# Fitting a Minibinder to a Loop and a Sheet on LolB

A leucine sits beside a proline on a loop of LolB, offering a greasy knob for a binder to close around. Nearby lies a stretch of sheet with two glycines and a pair of arginines. The target is the outer-membrane lipoprotein LolB from Burkholderiales, and its partner is a helical minibinder of 70 residues. All structures and binding outcomes here are computed predictions, not measurements.

Target sequence: MRRLALWALALLMAGCASPPPAPSSGWAGKLGYQVEASAERRAQAGSALFELQGGPERGQIQLNSPLGTALAHAAWGTDGVWLDDGQGRRRFAHLDELAQALGDALQGPALPLTALFDWLEGRPQAEHPHQAGPDGFEQLGWKVQRQEQTLTLSRPAQGGQGAIRLRILLTPAP

Starting binder: SFDLPDRKLSDAELLAEFERVFREFGSTATDEDFDEVFRFLRSQGSAAARRYLRKFKEYRRTHKKLFGPQ

This is the structural model for those sequences.
Amino acid sequence: MRRLALWALALLMAGCASPPPAPSSGWAGKLGYQVEASAERRAQAGSALFELQGGPERGQIQLNSPLGTALAHAAWGTDGVWLDDGQGRRRFAHLDELAQALGDALQGPALPLTALFDWLEGRPQAEHPHQAGPDGFEQLGWKVQRQEQTLTLSRPAQGGQGAIRLRILLTPAP
Amino acid sequence: SFDLPDRKLSDAELLAEFERVFREFGSTATDEDFDEVFRFLRSQGSAAARRYLRKFKEYRRTHKKLFGPQ
Repeated sequence: MRRLALWALALLMAGCASPPPAPSSGWAGKLGYQVEASAERRAQAGSALFELQGGPERGQIQLNSPLGTALAHAAWGTDGVWLDDGQGRRRFAHLDELAQALGDALQGPALPLTALFDWLEGRPQAEHPHQAGPDGFEQLGWKVQRQEQTLTLSRPAQGGQGAIRLRILLTPAP
Repeated sequence: SFDLPDRKLSDAELLAEFERVFREFGSTATDEDFDEVFRFLRSQGSAAARRYLRKFKEYRRTHKKLFGPQ
């Protein structure tokens, strides 16, 4: 038995006996984005509810409006990469194309799916260099800050694009 | 101001109207903006409006966390 606290659903109580490895839960919560205006684009802002499961090799994401209306559902794995956003089902060759399409469904910036699973765990993605900072790290051009149930991703204005902030308020997956 | 109807709406009309309002709600929404929507939802009296009121109270609470400073 690796860790009794792991099974105890740490949020409830110590002393609850448990044999299994941690379940493959997901992430759920709320996200909000802000993109500053630039010379070519108006400022943008928006929010959504999300549920994210799996990892970068195989997973799925559901995006809903704050009122619970479905905005997008996507999945990726050995069977392919696809999105359903009410415009019909679309397939993609790569996860980064899906990341852009999910951003479009929110009328916002591309979601950083390729690294998001590690950043949600509070760690940099191992495949790329990072720089430590006072409240987190910088990786892939993003400043990543995690404090308990809040993940804040920011990217400065560059290349004609306004600065981006994406904030995620996490809850346990249902 | 969201130009909200001055009458009771059906469930379908209420959903459509509230989705419109939500799309127009910005990151800079004020307490007065929220109060306007609360007053409208309270005036409707339906079970659907009470559900939306609860969802909108939750949204108000998280709005400051999502779009506030820091």

At the start, binder helices 1 and 3 meet the target loop at Pro66, Leu67 and Thr69. At the end of helix 3, the binder's own Leu66 and Phe67 lie against the sheet. Each step mutates the best design so far and is compared with it.

## First contacts with the sheet and loop

Step 1 pairs S27L, in a binder loop, with F67L. Predicted affinity turns out far lower. Binder Ser27 originally touches target Gln34, while Phe67 covers target Gly32, Gln34 and Ser47. The variant cannot be placed reliably, so its contacts are unknown and neither mutation takes the blame alone.

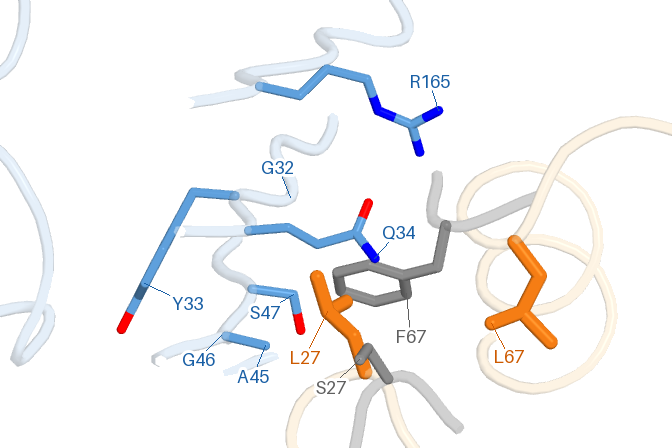
F67L and S27L laid onto the earlier pose near target Gly32, Gln34 and Ser47, with old side chains gray, new ones orange and target residues blue. The close-ups each come from a single predicted structure, whose polar contacts are dashed; a bond that most other predictions lack is treated as absent in the text.

Step 2, F22V in helix 1, likely favors complex formation by a wide margin and is carried forward. The phenylalanine rests on target Pro66, whereas valine reaches both Pro66 and Leu67. Binder Phe56 takes over from Phe18 against that leucine, binder Leu66 gains target Arg167, and binder Phe67 loses a backbone hydrogen bond to target Arg165. The smaller side chain may let the helices settle better around the loop.

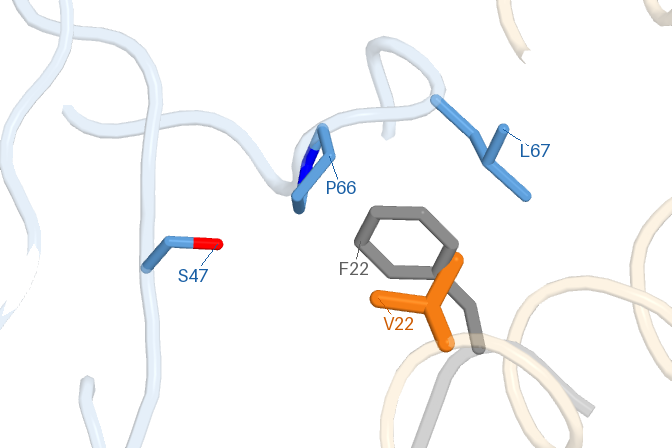
F22V beside target Ser47, Pro66 and Leu67.

Step 3 combines F56L and F67M in helix 3, and the model reports severely impaired binding. Position 56 lets go of target Leu67. Methionine keeps target Gly32 and adds Gly46 and backbone hydrogen bonds to Gln34 and Arg165, but loses the ring's packing against Gln34 and Ser47. Lost packing at either position could be responsible.

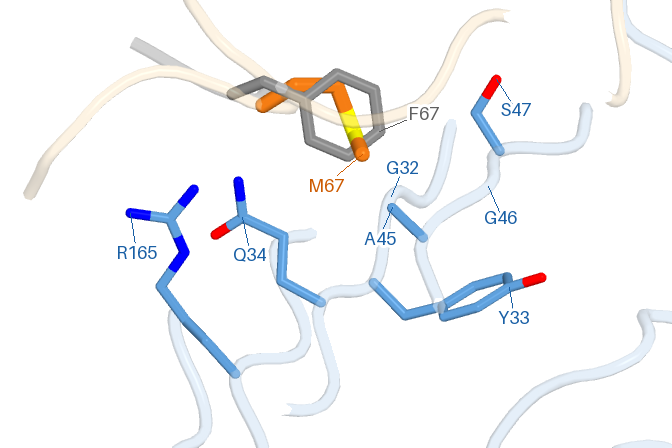
F67M over target Gly32, Gln34, Gly46 and Arg165.

Step 4 is Y52L, also in helix 3. The predicted verdict is a gain, and the mutation stays. Tyrosine only grazes target Leu67, but leucine packs against it, plausibly a snugger match between nonpolar side chains. Binder Lys55 adds a hydrogen bond to that residue's backbone, while binder Leu66 slips off target Arg167.

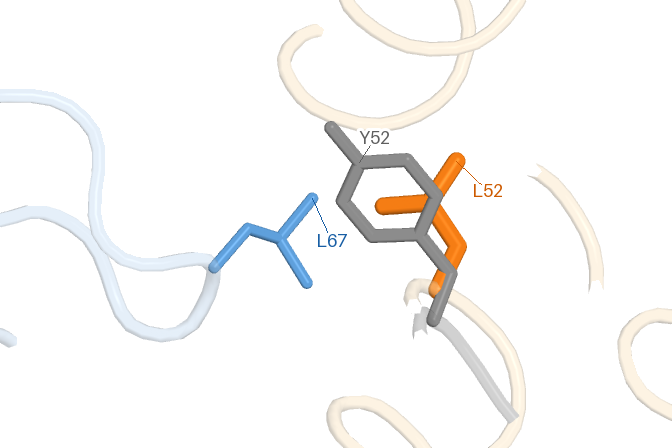
Y52L next to target Leu67.

## Outlying positions and the end of helix 3

Step 5 brings F40Y in helix 2 and R61E in helix 3. Computed affinity comes out higher, and both are kept. Neither position has a lasting target contact before or after. Elsewhere, binder Tyr59 gains a hydrogen bond to target Ser47, while binder Lys55 loses its new bond and binder Glu58 leaves target Lys30. These shifts do not clearly explain the gain.

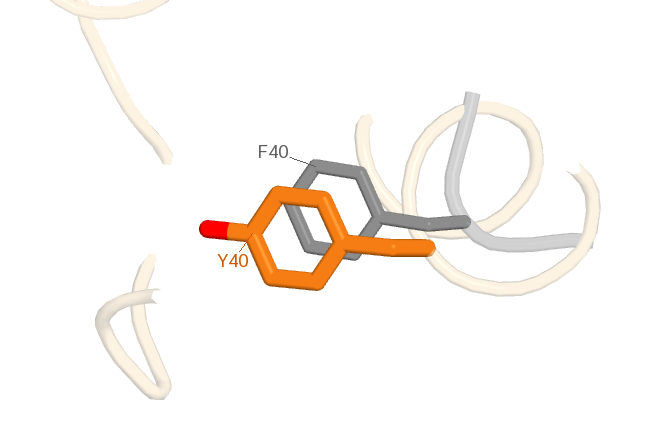
F40Y, with no target residue close enough to draw.

Step 6, E19D in helix 1 with F67W, likely disfavors complex formation strongly. Aspartate preserves the hydrogen bonds to target Ser65 and Thr69 but, being shorter, loses glutamate's packing on Leu67. Tryptophan keeps the phenylalanine's contacts and adds target Gly46. The shortened acid, the bulkier ring or both may fit poorly.

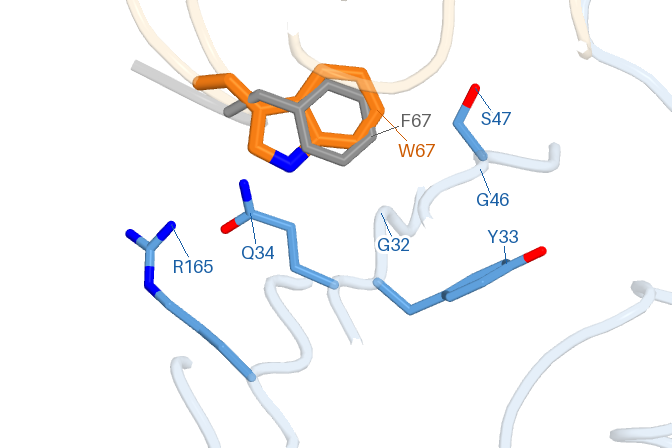
F67W against target Gly32, Gln34, Gly46 and Ser47.

For step 7, L15T in helix 1 with K65L in helix 3, the model returns essentially unaltered binding, and neither is kept. Position 15 only brushes target Thr69 either way. Leucine at 65 packs on target Leu169 as lysine does, and the hydrogen bond to target Arg167 survives, as suits a bond made by the backbone.

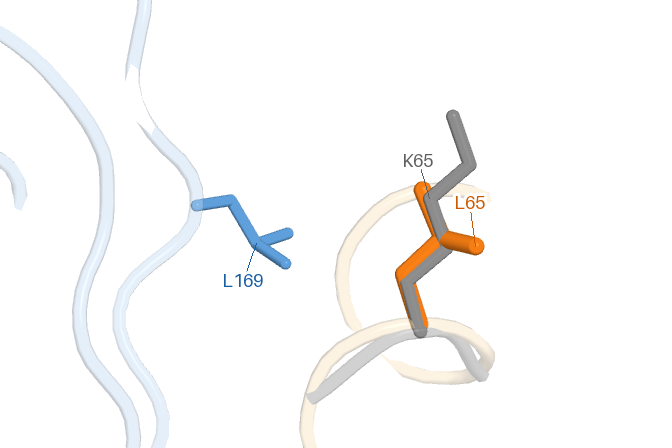
K65L beside target Leu169.

Step 8 tries L66P, and the computed verdict is a heavy loss. Binder Leu66 nestles among target Leu31, Gly32, Arg167 and Leu169, with its backbone bonded to Arg165. With proline, no dependable binding arrangement emerges. Proline lacks an amide hydrogen and restricts the backbone, so it may distort the helix end as well as removing packing.

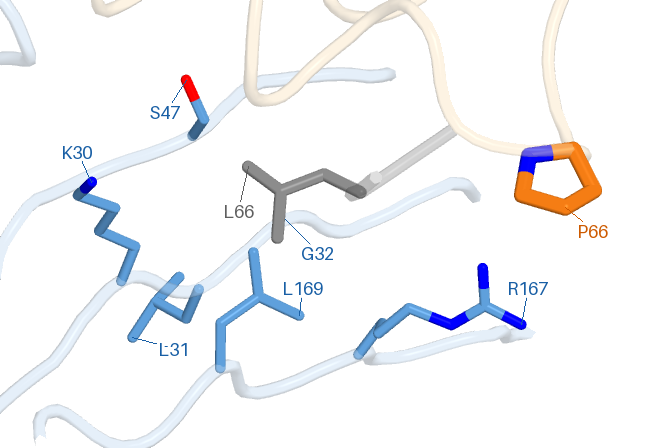
L66P laid onto the earlier pose near target Leu31, Gly32, Arg167 and Leu169.

## The aromatic side chains and the rim

In step 9, predicted affinity following F56V is about unchanged, so phenylalanine stays. Valine hardly reaches target Leu67, where the ring packs well, though binder Lys55 regains its bond to that residue's backbone. With several other binder residues around the knob, this ring seems dispensable.

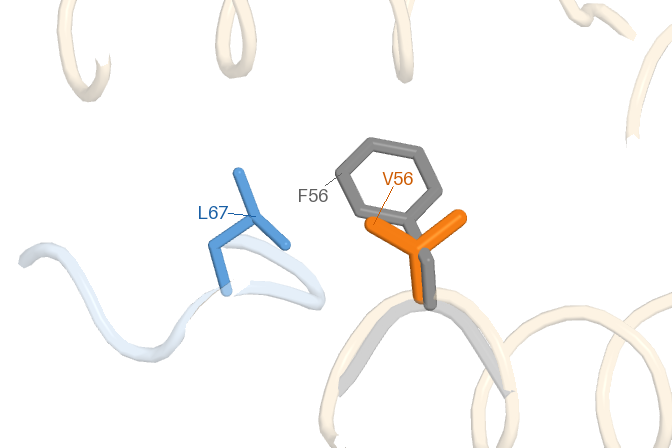
F56V near target Leu67.

Step 10, R23L in helix 1, likely leaves complex formation unaffected and is set aside. Both side chains merely skim target Gln107, which suggests that charge matters little at this spot on the rim.

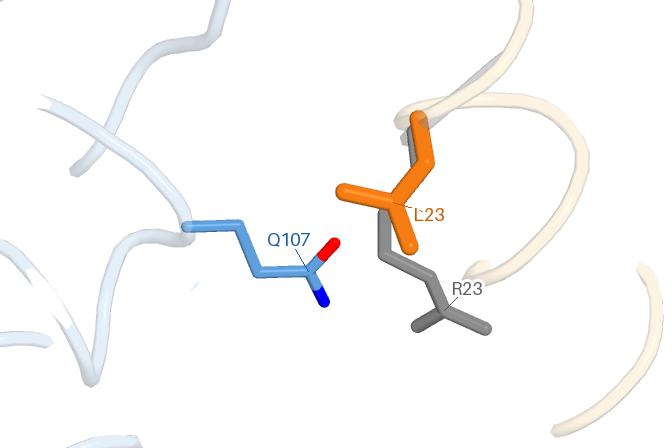
R23L near target Gln107.

Model output for step 11, F67Y, shows much the same binding, and Phe67 remains in the binder. Tyrosine still covers target Gly32 and Gln34, trading packing on Ser47 for a hydrogen bond to the backbone of Gly46. Glycine has no side chain, so it may leave a shallow floor that suits either flat ring.

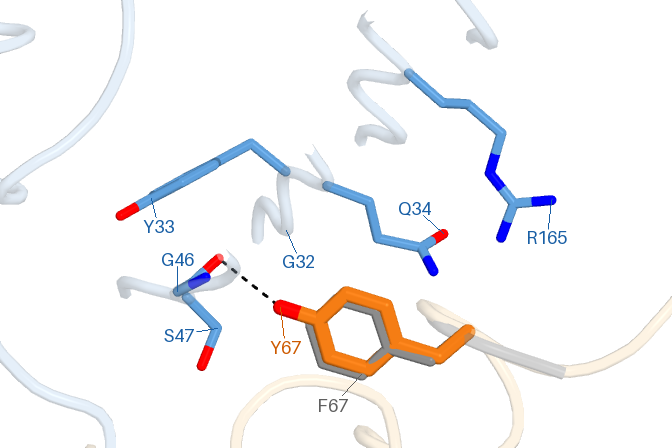
F67Y over target Gly32, Gln34, Gly46 and Ser47.

Step 12 joins K8L, in a loop, to Y59F in helix 3. The predicted verdict is neutral, and neither is adopted. Position 8 has no stable contact in either form. Phenylalanine at 59 stays on target Pro66 but lacks the hydroxyl that bonds to target Ser47, so that bond appears to be worth little.

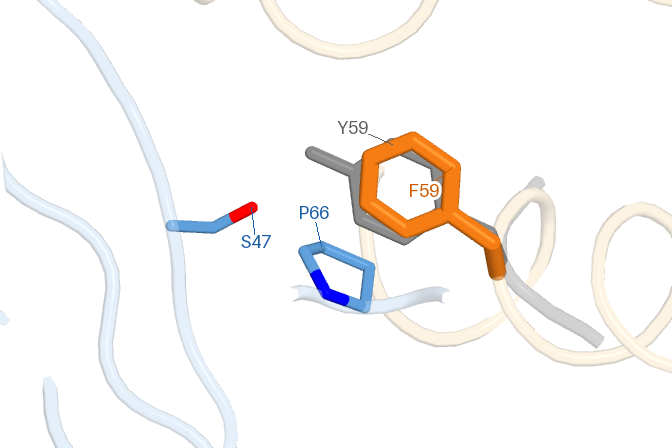
Y59F beside target Ser47 and Pro66.

## Across the face of the sheet

Step 13 introduces E19L and L66W, and modelled affinity ends up far lower. Leucine at 19 touches target Leu67 and Thr69 but cannot make glutamate's hydrogen bonds. Tryptophan spreads onto target Lys30 and Ser47, and its backbone bond moves from Arg165 to Arg167. Meanwhile binder Phe67 loses target Gly32 and Ser47, and binder Tyr59 loses its hydrogen bond. Crowding is plausible, but cannot be separated from the change at 19.

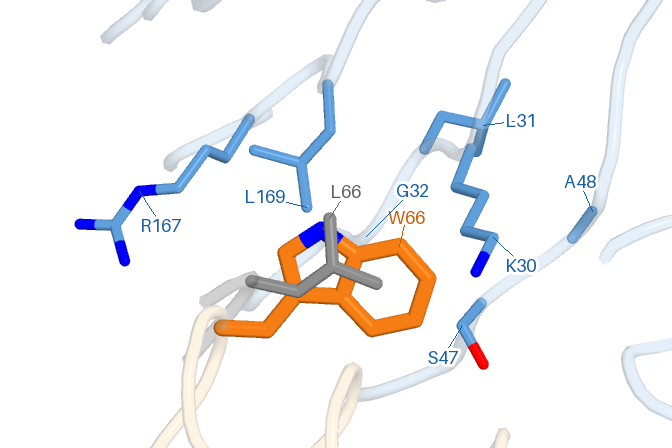
L66W among target Lys30, Gly32, Ser47, Arg167 and Leu169.

Step 14, S27Y, likely disfavors complex formation. Tyrosine keeps serine's contact with target Gln34 and adds Ala45, so the contacts alone do not explain the decline. The binder loop may simply accommodate a small residue more easily.

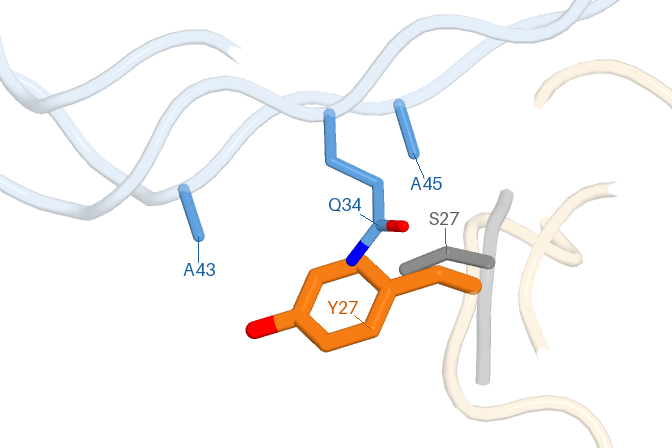
S27Y near target Gln34, Ala43 and Ala45.

For step 15, L66D with F67Q, the model gives badly impaired binding. The original pair covers the target sheet around Leu31, Gly32 and Leu169, while the variant finds no trustworthy position. Burying a charge and a polar amide there would probably cost favorable interactions with water for little return.

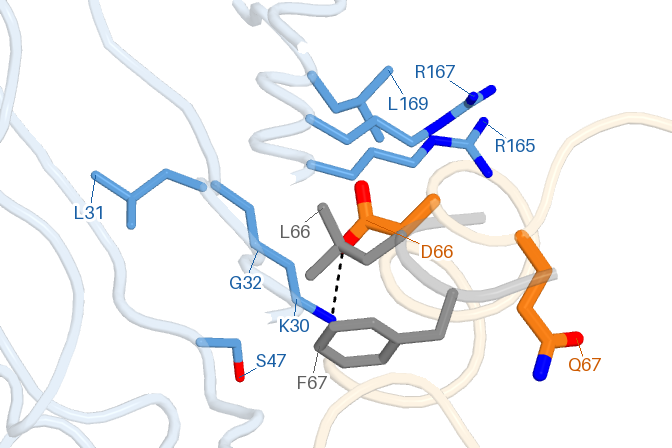
L66D and F67Q with target Leu31, Gly32, Ser47 and Leu169.

Step 16 tests L66A with F67V. The computed verdict is a large loss. Alanine scarcely reaches the leucine's packing partners. Valine holds only target Gln34, through packing and a backbone hydrogen bond, and binder Tyr59 loses its bond to target Ser47. Nonpolar character apparently is not enough when both side chains shrink.

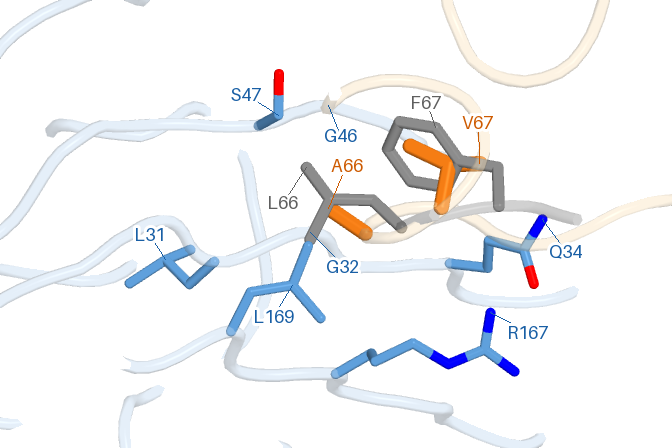
F67V and L66A over target Leu31, Gly32, Gln34 and Leu169.

In step 17, predicted affinity following S27T and F67N drops sharply. Threonine touches target Gln34 as serine does. Asparagine gives up the ring's packing and makes only glancing contact with target Gln34, Arg165 and Arg167. That points toward position 67, although neither mutation is tested alone.

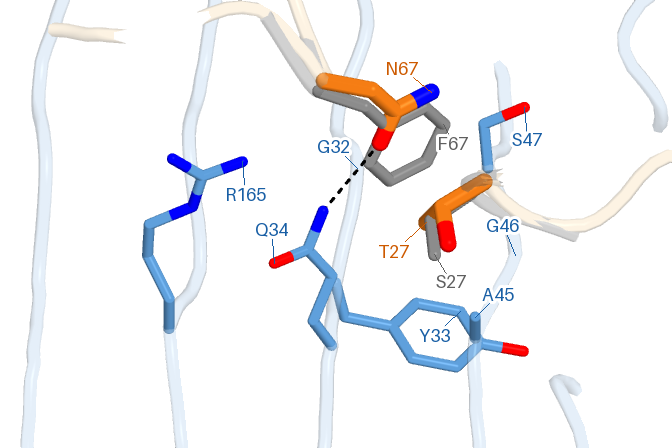
F67N and S27T near target Gly32, Gln34 and Arg165.

Step 18, F18M in helix 1 with L66I, likely makes little difference to complex formation and is not kept. Position 18 stays at the fringe of target Leu67. Isoleucine retains target Leu31, Gly32 and Leu169, but drops Arg167 and the backbone bond to Arg165. Binder Tyr59 and Phe67 both lose target Ser47. A similarly sized nonpolar side chain seems to preserve the packing that matters.

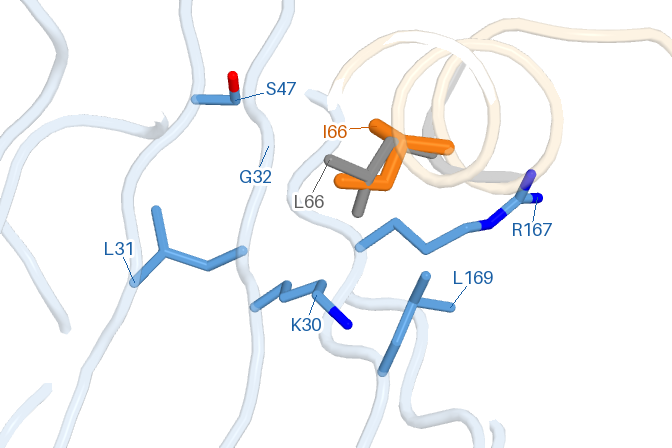
L66I against target Leu31, Gly32 and Leu169.

## The whole interface

The best design overall comes from step 5 and carries F22V, F40Y, Y52L and R61E. It is predicted to bind far better than the start, with a confidently modelled interface.

Final binder: SFDLPDRKLSDAELLAEFERVVREFGSTATDEDFDEVFRYLRSQGSAAARRLLRKFKEYRETHKKLFGPQ

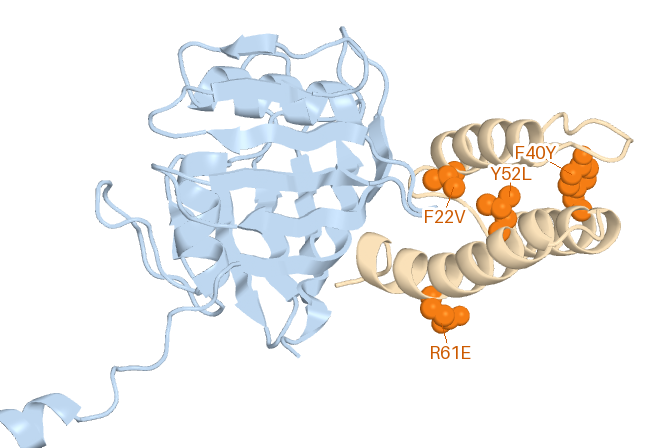
The final complex, with the target pale blue, the binder pale orange and side chains that differ from the start as orange spheres.

Around target Pro66 and Leu67, the predictions favor compact aliphatic side chains: valine at binder position 22 and leucine at 52. Position 56 tolerates valine, and the ring at 59 can do without its hydroxyl. Binder Glu19 combines packing with hydrogen bonds to target Ser65 and Thr69 and is the safer choice, though its replacements appear only alongside other mutations. Away from the contacts, binder Tyr40 and Glu61 are favored as a pair.

On the sheet, the predictions favor leucine or isoleucine at binder position 66, phenylalanine or tyrosine at 67, and a small serine at 27, with the nearby binder backbone bonding to the target's arginines. They argue against proline at 66 and tyrosine at 27. On the less certain evidence of paired mutations, also avoid tiny or charged residues at 66, nonaromatic ones at 67, and tryptophan at either.